# Shaping a nanobody against a MazEF toxin

A surface made of exposed hydrophobic side chains and open stretches of backbone asks two things of a binder: it must cover the greasy groups closely while leaving the polar ones with hydrogen-bond partners. That is the problem at this site on the mRNA-degrading endonuclease toxin of a MazEF toxin-antitoxin module from Thermomonosporaceae, where strands, loops and a helix all contribute.

The target sequence is: MRRGEIWRIKGPLRREHIVLVVGSDALAKMYPTVQVVPIFDPGTARDTLVTVTLPDKPRAGVALVPGVHPVRREDAPLERLGQVDADVMDRVDIALRAVFDL

The starting binder is a 122-residue nanobody: QVQLQESGGGLVQPGGSLTLSCAASGYDDNLIAIGWFRQAPGKENEGVAAILIGSGRTTYADSVKGRFTISRDNAKDTVYLRMNSLKPEDTAIYYCASLHVDYEENKLYHYWGQGTQVTVSS

Every complex described here is a computed model, so each binding outcome is a prediction and not a measurement. Residues are numbered sequentially along each chain, without an antibody numbering scheme.

At the start, the binder's CDR3 lies across target Phe40 and hydrogen-bonds to the backbone that follows it, while CDR2 meets target Leu49, Val50, Pro66 and the region around Ala98. Each step modifies the incumbent, the best design so far, and is judged against it.

## Step 1: L52F, Y109S and H110Y

Together, L52F, Y109S and H110Y are predicted to impair binding severely. In the incumbent, Leu52 rests against target Val50 and Pro66, Tyr109 against target Thr44, and His110 along target Ala45 and Arg46. The variant cannot be placed reliably on the target, so neither its contacts nor the culprit can be identified. All three substitutions are dropped.

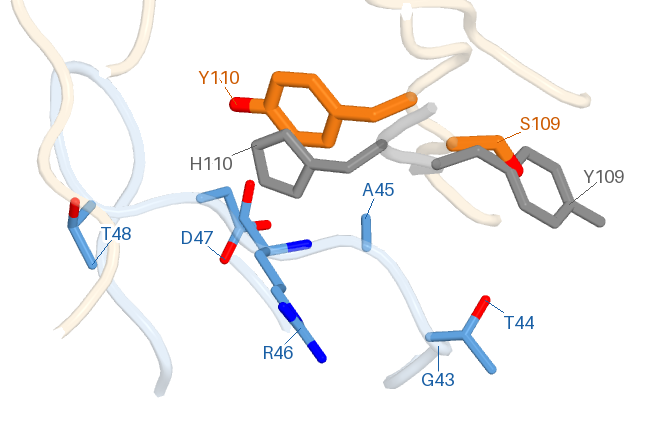
H110Y and Y109S beside the target stretch from Gly43 to Thr48, with old side chains in gray, new ones in orange and target residues in blue. Only one of the repeated predictions is pictured each time, with dashes for its possible hydrogen bonds; the text follows the consensus of the predictions, so the two can differ.

## Step 2: L108F

With L108F, the nanobody is predicted to bind far worse. Its Leu108 sits among target Phe40, Val62 and Leu64, while its backbone hydrogen-bonds to that of target Asp41, Thr44 and Ala45. Phenylalanine gives no dependable binding geometry. It is still hydrophobic, so the likely trouble is the size and shape of the ring. Leucine stays.

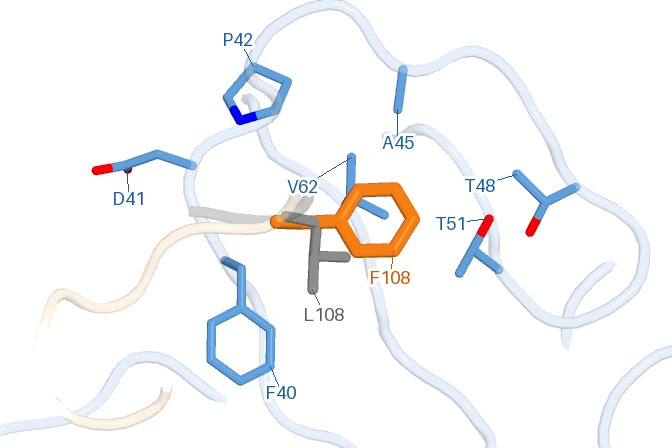
L108F among target residues including Phe40, Ala45, Thr51 and Val62.

## Step 3: Y109K

Y109K leaves predicted binding about the same. The CDR3 tyrosine leans on target Thr44, whereas lysine finds no lasting partner. Nearby, binder Asn106 gains a hydrogen bond to target Asp41, and some contacts lapse, including that of binder Tyr103 with target Phe40. The ring at 109 seems dispensable, but with nothing gained the incumbent stands.

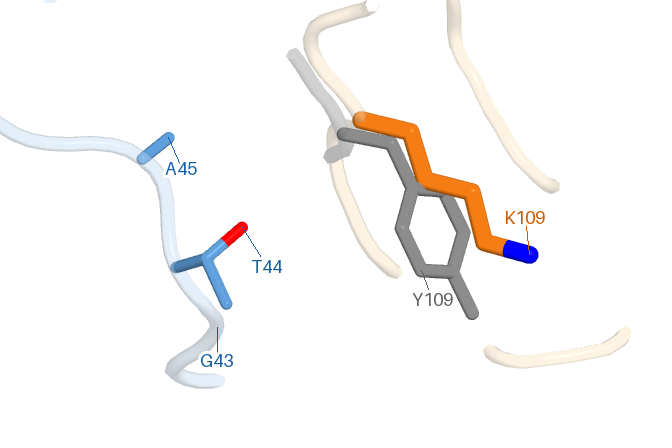
Y109K next to target Gly43, Thr44 and Ala45.

## Step 4: L108R

The substitution L108R is predicted to impair binding. It puts a long, charged side chain where leucine meets target Phe40, Val62 and Leu64, which would probably offer little compensation for stripping water from a guanidinium group. The modelled complex is too uncertain to confirm this, and arginine is not kept.

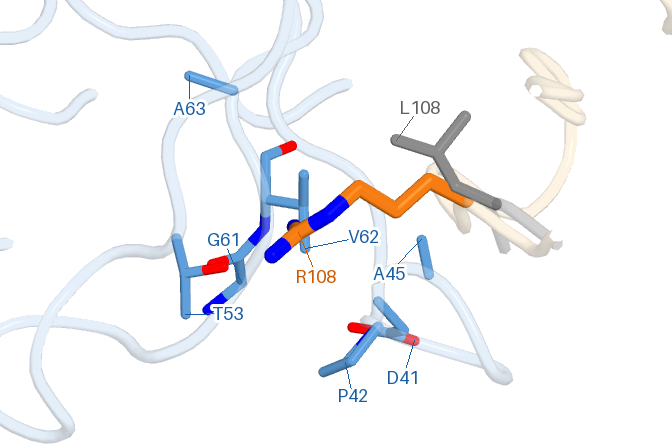
L108R, overlaid on the earlier design's pose, near target Asp41, Ala45, Thr53 and Val62.

## Step 5: L108P

The L108P variant is predicted to bind much worse, and it settles into no clear orientation. Proline lacks both leucine's reach and a backbone NH, and it restricts the loop's conformation. It could therefore disturb the hydrophobic packing and the backbone pairing with the target at once. The starting design remains the incumbent.

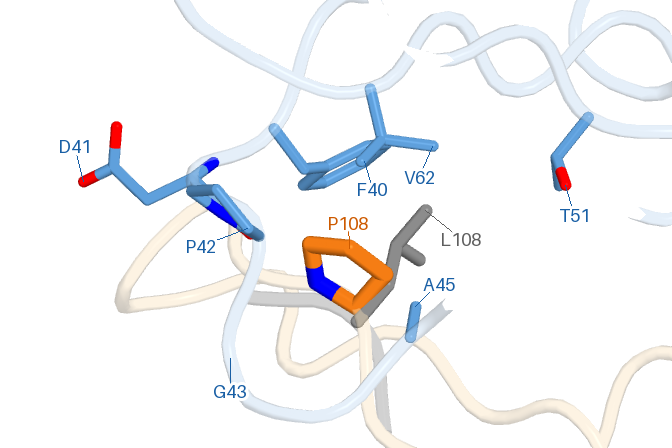
L108P, superposed on the earlier design's pose, with target Phe40, Asp41, Ala45 and Val62.

## Step 6: H110I

H110I is predicted to improve binding. Isoleucine preserves this CDR3 position's backbone hydrogen bond to target Thr44 and its packing against Ala45, but gives up histidine's contact with target Arg46 and the hydrogen bond to that residue's backbone. Elsewhere, binder Asn106 gains a hydrogen bond to target Asp41, binder Lys107 leaves target Asp41 and Gly43, and binder Leu108 loses its backbone bond to target Ala45.

These contacts do not readily explain the gain, especially as the same Asn106 bond appears with Y109K to no benefit. The H110I variant becomes the incumbent.

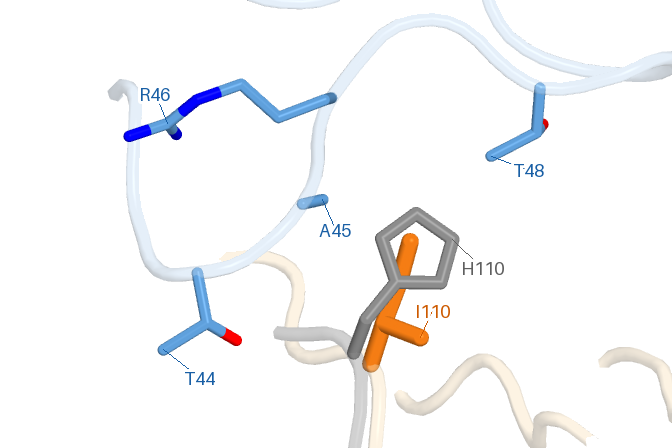
H110I beside target Thr44, Ala45, Arg46 and Thr48.

## Step 7: L52F

On its own, L52F is predicted to impair binding. In the current incumbent, this CDR2 leucine touches target Pro66 and the helix residue Val99; phenylalanine keeps Pro66 but trades Val99 for Val50. The contacts of binder residues 106 to 108 also revert to their starting pattern. The larger ring may seat the nanobody differently, with effects reaching CDR3. Leu52 is retained.

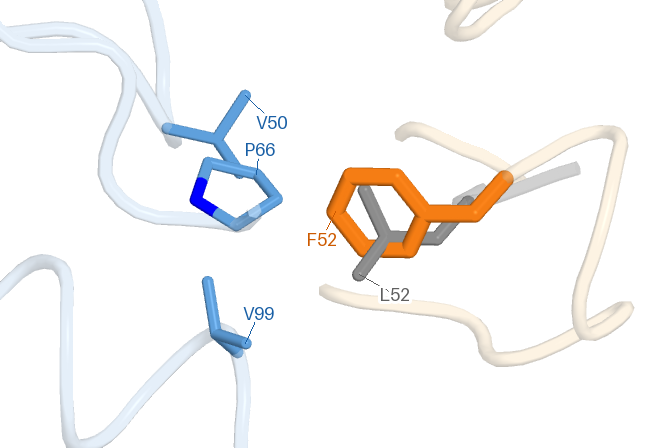
L52F with target Val50, Pro66 and Val99.

## Step 8: V101G

Predicted binding is essentially unchanged by V101G. Removing this CDR3 side chain removes its contact with target Phe40, while binder Ile32 regains a contact with target Leu64. Either the valine contributes little or the two changes offset each other. The incumbent keeps Val101.

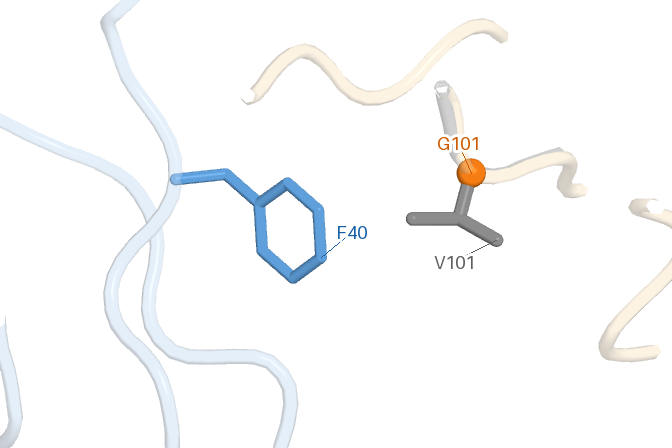
V101G next to target Phe40.

## Step 9: N106E

With N106E, the design is predicted to bind worse. In CDR3, Asn106 lies against target Phe40 and hydrogen-bonds to target Asp41 through both backbone and side chain. Glutamate holds only the backbone bond. Lost packing and a negative charge close to an aspartate are plausible causes, and renewed contacts from binder Ile32 and Lys107 apparently do not compensate. The substitution is discarded.

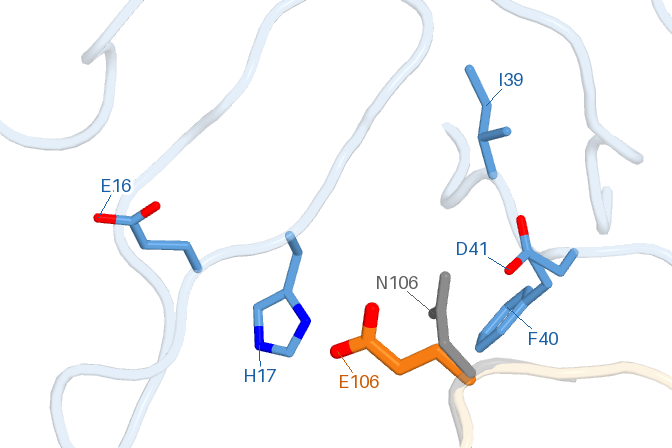
N106E near target Glu16, His17, Ile39, Phe40 and Asp41.

## Step 10: N106W

With N106W, the design is predicted to bind better. Tryptophan gives up the hydrogen bonds to target Asp41, but spreads over target His17, Pro38 and Phe40 and hydrogen-bonds to the backbone of Ile39. Binder Ile32 and Val101 also pick up target Leu64, and binder Arg57 reaches target Asp101.

An indole seems well suited to these strands, offering a broad face for their side chains and an NH for a backbone carbonyl. Across glutamate, asparagine and tryptophan, predicted binding follows how much of this patch is covered. The new incumbent carries N106W along with H110I.

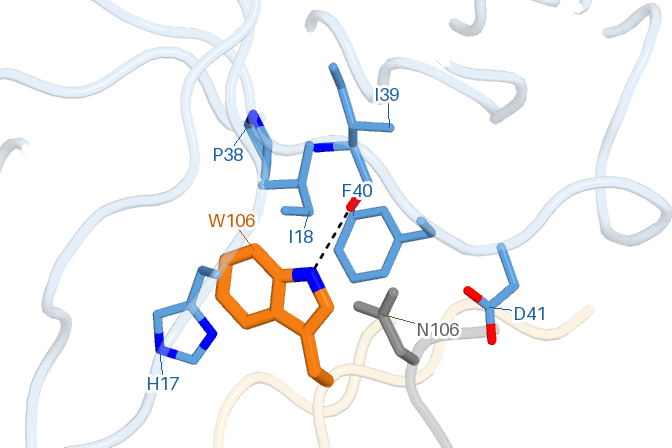
N106W with target His17, Pro38, Ile39 and Phe40 among its neighbours.

## Step 11: T58I, V101M and E105W

Combining T58I, V101M and E105W is predicted to impair binding greatly. Binder Thr58 and Glu105 only graze target Ala98 and Arg15, respectively, whereas binder Val101 sits against target Phe40 and Leu64. Added bulk could crowd the interface or reshape a loop, but without a trustworthy model of the complex the cause stays open. None is carried forward.

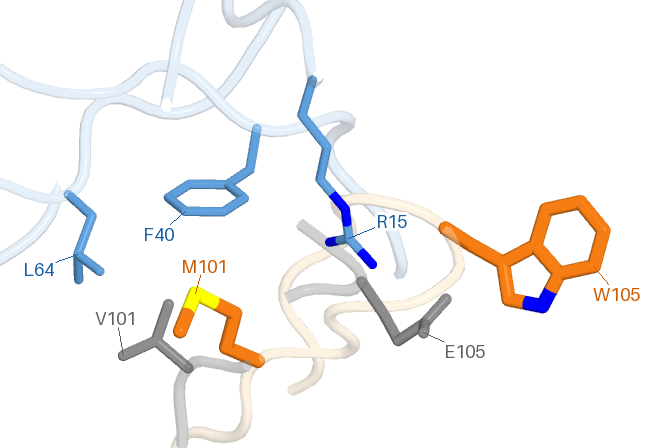
V101M and E105W with target Arg15, Phe40 and Leu64.

## Step 12: L52W, V101I and L108Q

The variant bearing L52W, V101I and L108Q is predicted to bind far worse. All three original side chains meet hydrophobic target residues: Pro66 and Val99 for Leu52, and the Phe40 and Leu64 patch for the other two. Where the replacements would sit is unresolved. Earlier steps cast suspicion on positions 52 and 108, though this one cannot separate them. The incumbent holds.

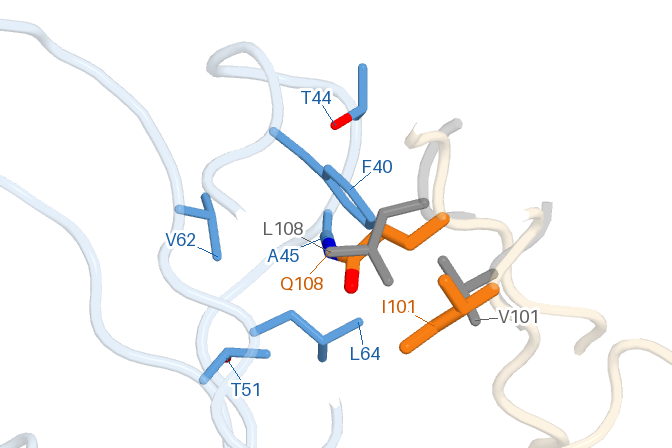
L108Q and V101I near target Phe40, Ala45, Val62 and Leu64.

## Step 13: E105R

E105R makes no appreciable difference to predicted binding. Glutamate and arginine alike merely brush target Arg15. A significant salt bridge should be sensitive to charge reversal, so this CDR3 side chain probably faces mostly solvent. The change is not adopted.

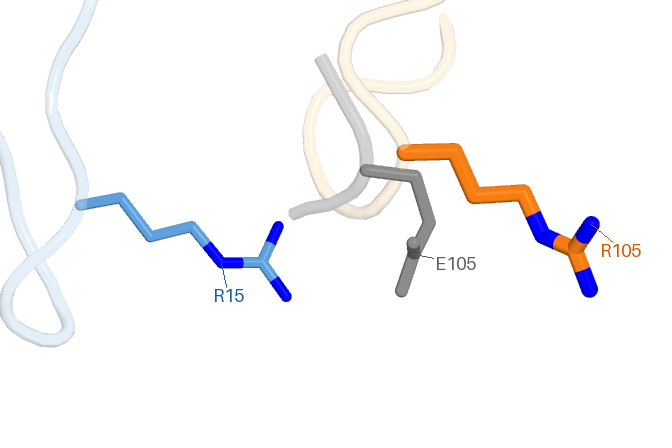
E105R beside target Arg15.

## Step 14: L108Q

L108Q alone is predicted to impair binding sharply. The incumbent's leucine nestles against target Phe40, Ala45, Val62 and Leu64, and the glutamine variant has no well-defined placement. Glutamine is close to leucine in size, which suggests that its polar amide is the difficulty. This substitution would suffice to account for a large loss in step 12, although that does not clear its companions there. Leucine stays.

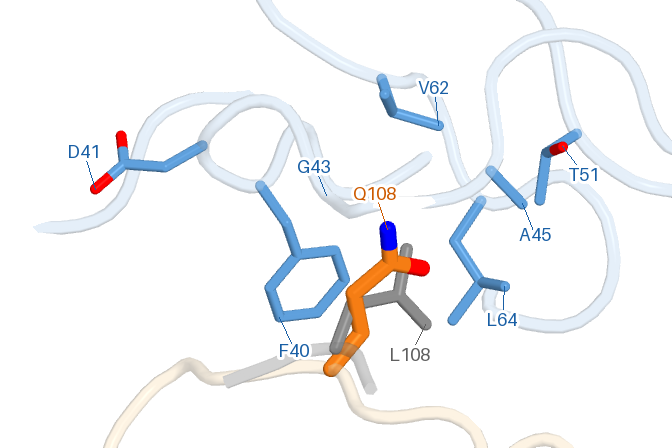
L108Q amid target residues including Phe40, Ala45, Val62 and Leu64.

## Step 15: I32T, E105P and L108F

With I32T, E105P and L108F, the nanobody is predicted to bind much worse. Ile32 in CDR1 shares target Leu64 with binder Leu108, while binder Glu105 is peripheral. No reliable new contacts can be read. L108F is the leading suspect, given step 2, but a more polar residue at 32 or a proline in CDR3 could add to the damage. The set is rejected.

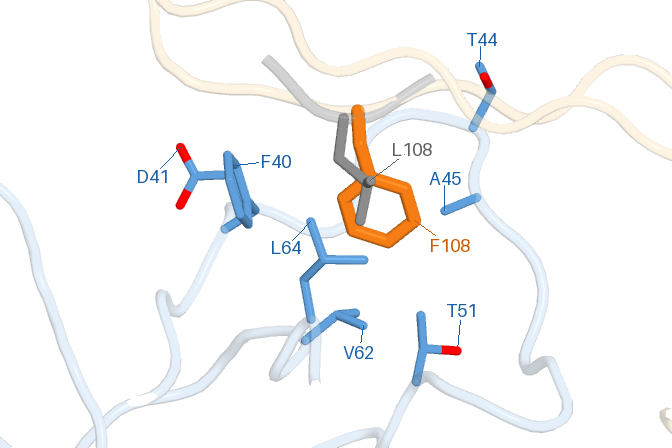
L108F with target Phe40, Ala45, Val62, Leu64 and their neighbours.

## Step 16: R57S, E105A and I110Q

Together, R57S, E105A and I110Q are predicted to improve binding. In CDR2, serine keeps arginine's contact with target Asp101 but loses target Phe100. Alanine at 105 gives up a marginal contact with target Arg15. Binder Ile110 by now only skims target Ala45, whereas glutamine lies against it and hydrogen-bonds to the backbone of target Arg46, as the original histidine does.

That recovered bond is an attractive explanation, but no variant isolates it, and step 6 shows a predicted gain despite its loss. The credit belongs to the set, and all three are kept.

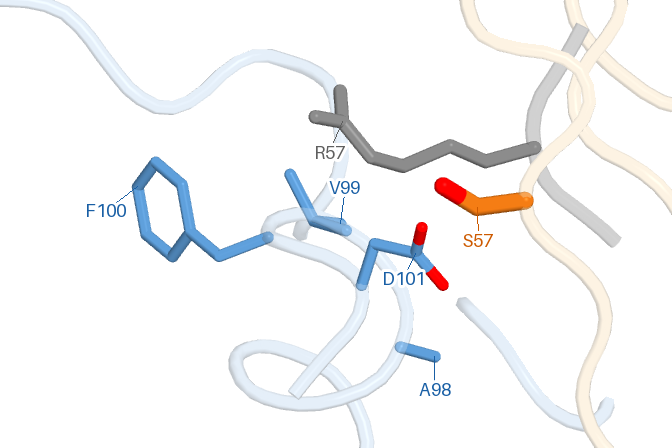
R57S beside target Ala98, Val99, Phe100 and Asp101.

## The design with R57S, E105A, N106W and H110Q

The best design overall is the one from step 16: QVQLQESGGGLVQPGGSLTLSCAASGYDDNLIAIGWFRQAPGKENEGVAAILIGSGSTTYADSVKGRFTISRDNAKDTVYLRMNSLKPEDTAIYYCASLHVDYEAWKLYQYWGQGTQVTVSS

It differs from the start by R57S, E105A, N106W and H110Q, the last reached by way of isoleucine. It is predicted to bind far better than the starting nanobody, and its interface is modelled with confidence.

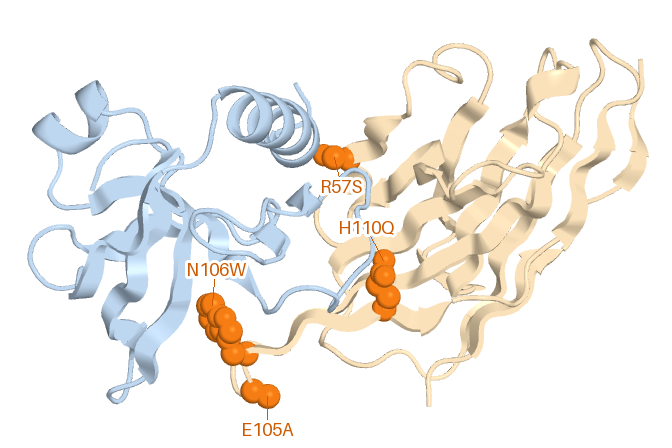
The whole final complex, with the target in pale blue, the binder in pale orange and the side chains that differ from the start as orange spheres.

## What this target wants from a binder

The predictions favor a CDR3 that covers the hydrophobic surface around target Phe40. Binder position 108 is the most clearly demanding, apparently needing leucine's shape as well as its hydrophobicity. Phenylalanine, proline and glutamine carry large predicted penalties, and arginine a smaller one, a difference the contacts do not explain. At binder position 106 the preference is for tryptophan, which extends the packing to target His17 and Pro38 and bonds to the Ile39 backbone.

In CDR2, leucine is favored over phenylalanine at 52, against target Pro66 and Val99. Binder position 110, beside target Ala45, accommodates either isoleucine or, alongside Ser57 and Ala105, a hydrogen-bonding glutamine. Binder Phe37, Thr59 and Trp112 also line the modelled interface, but their preferences are untested, while positions 101, 105 and 109 are indifferent to the single substitutions tried.

The models thus argue against replacing Leu108, placing an acid at 106 or enlarging residue 52, and in favor of closely fitted hydrophobic side chains bordered by hydrogen bonds to the target's backbone.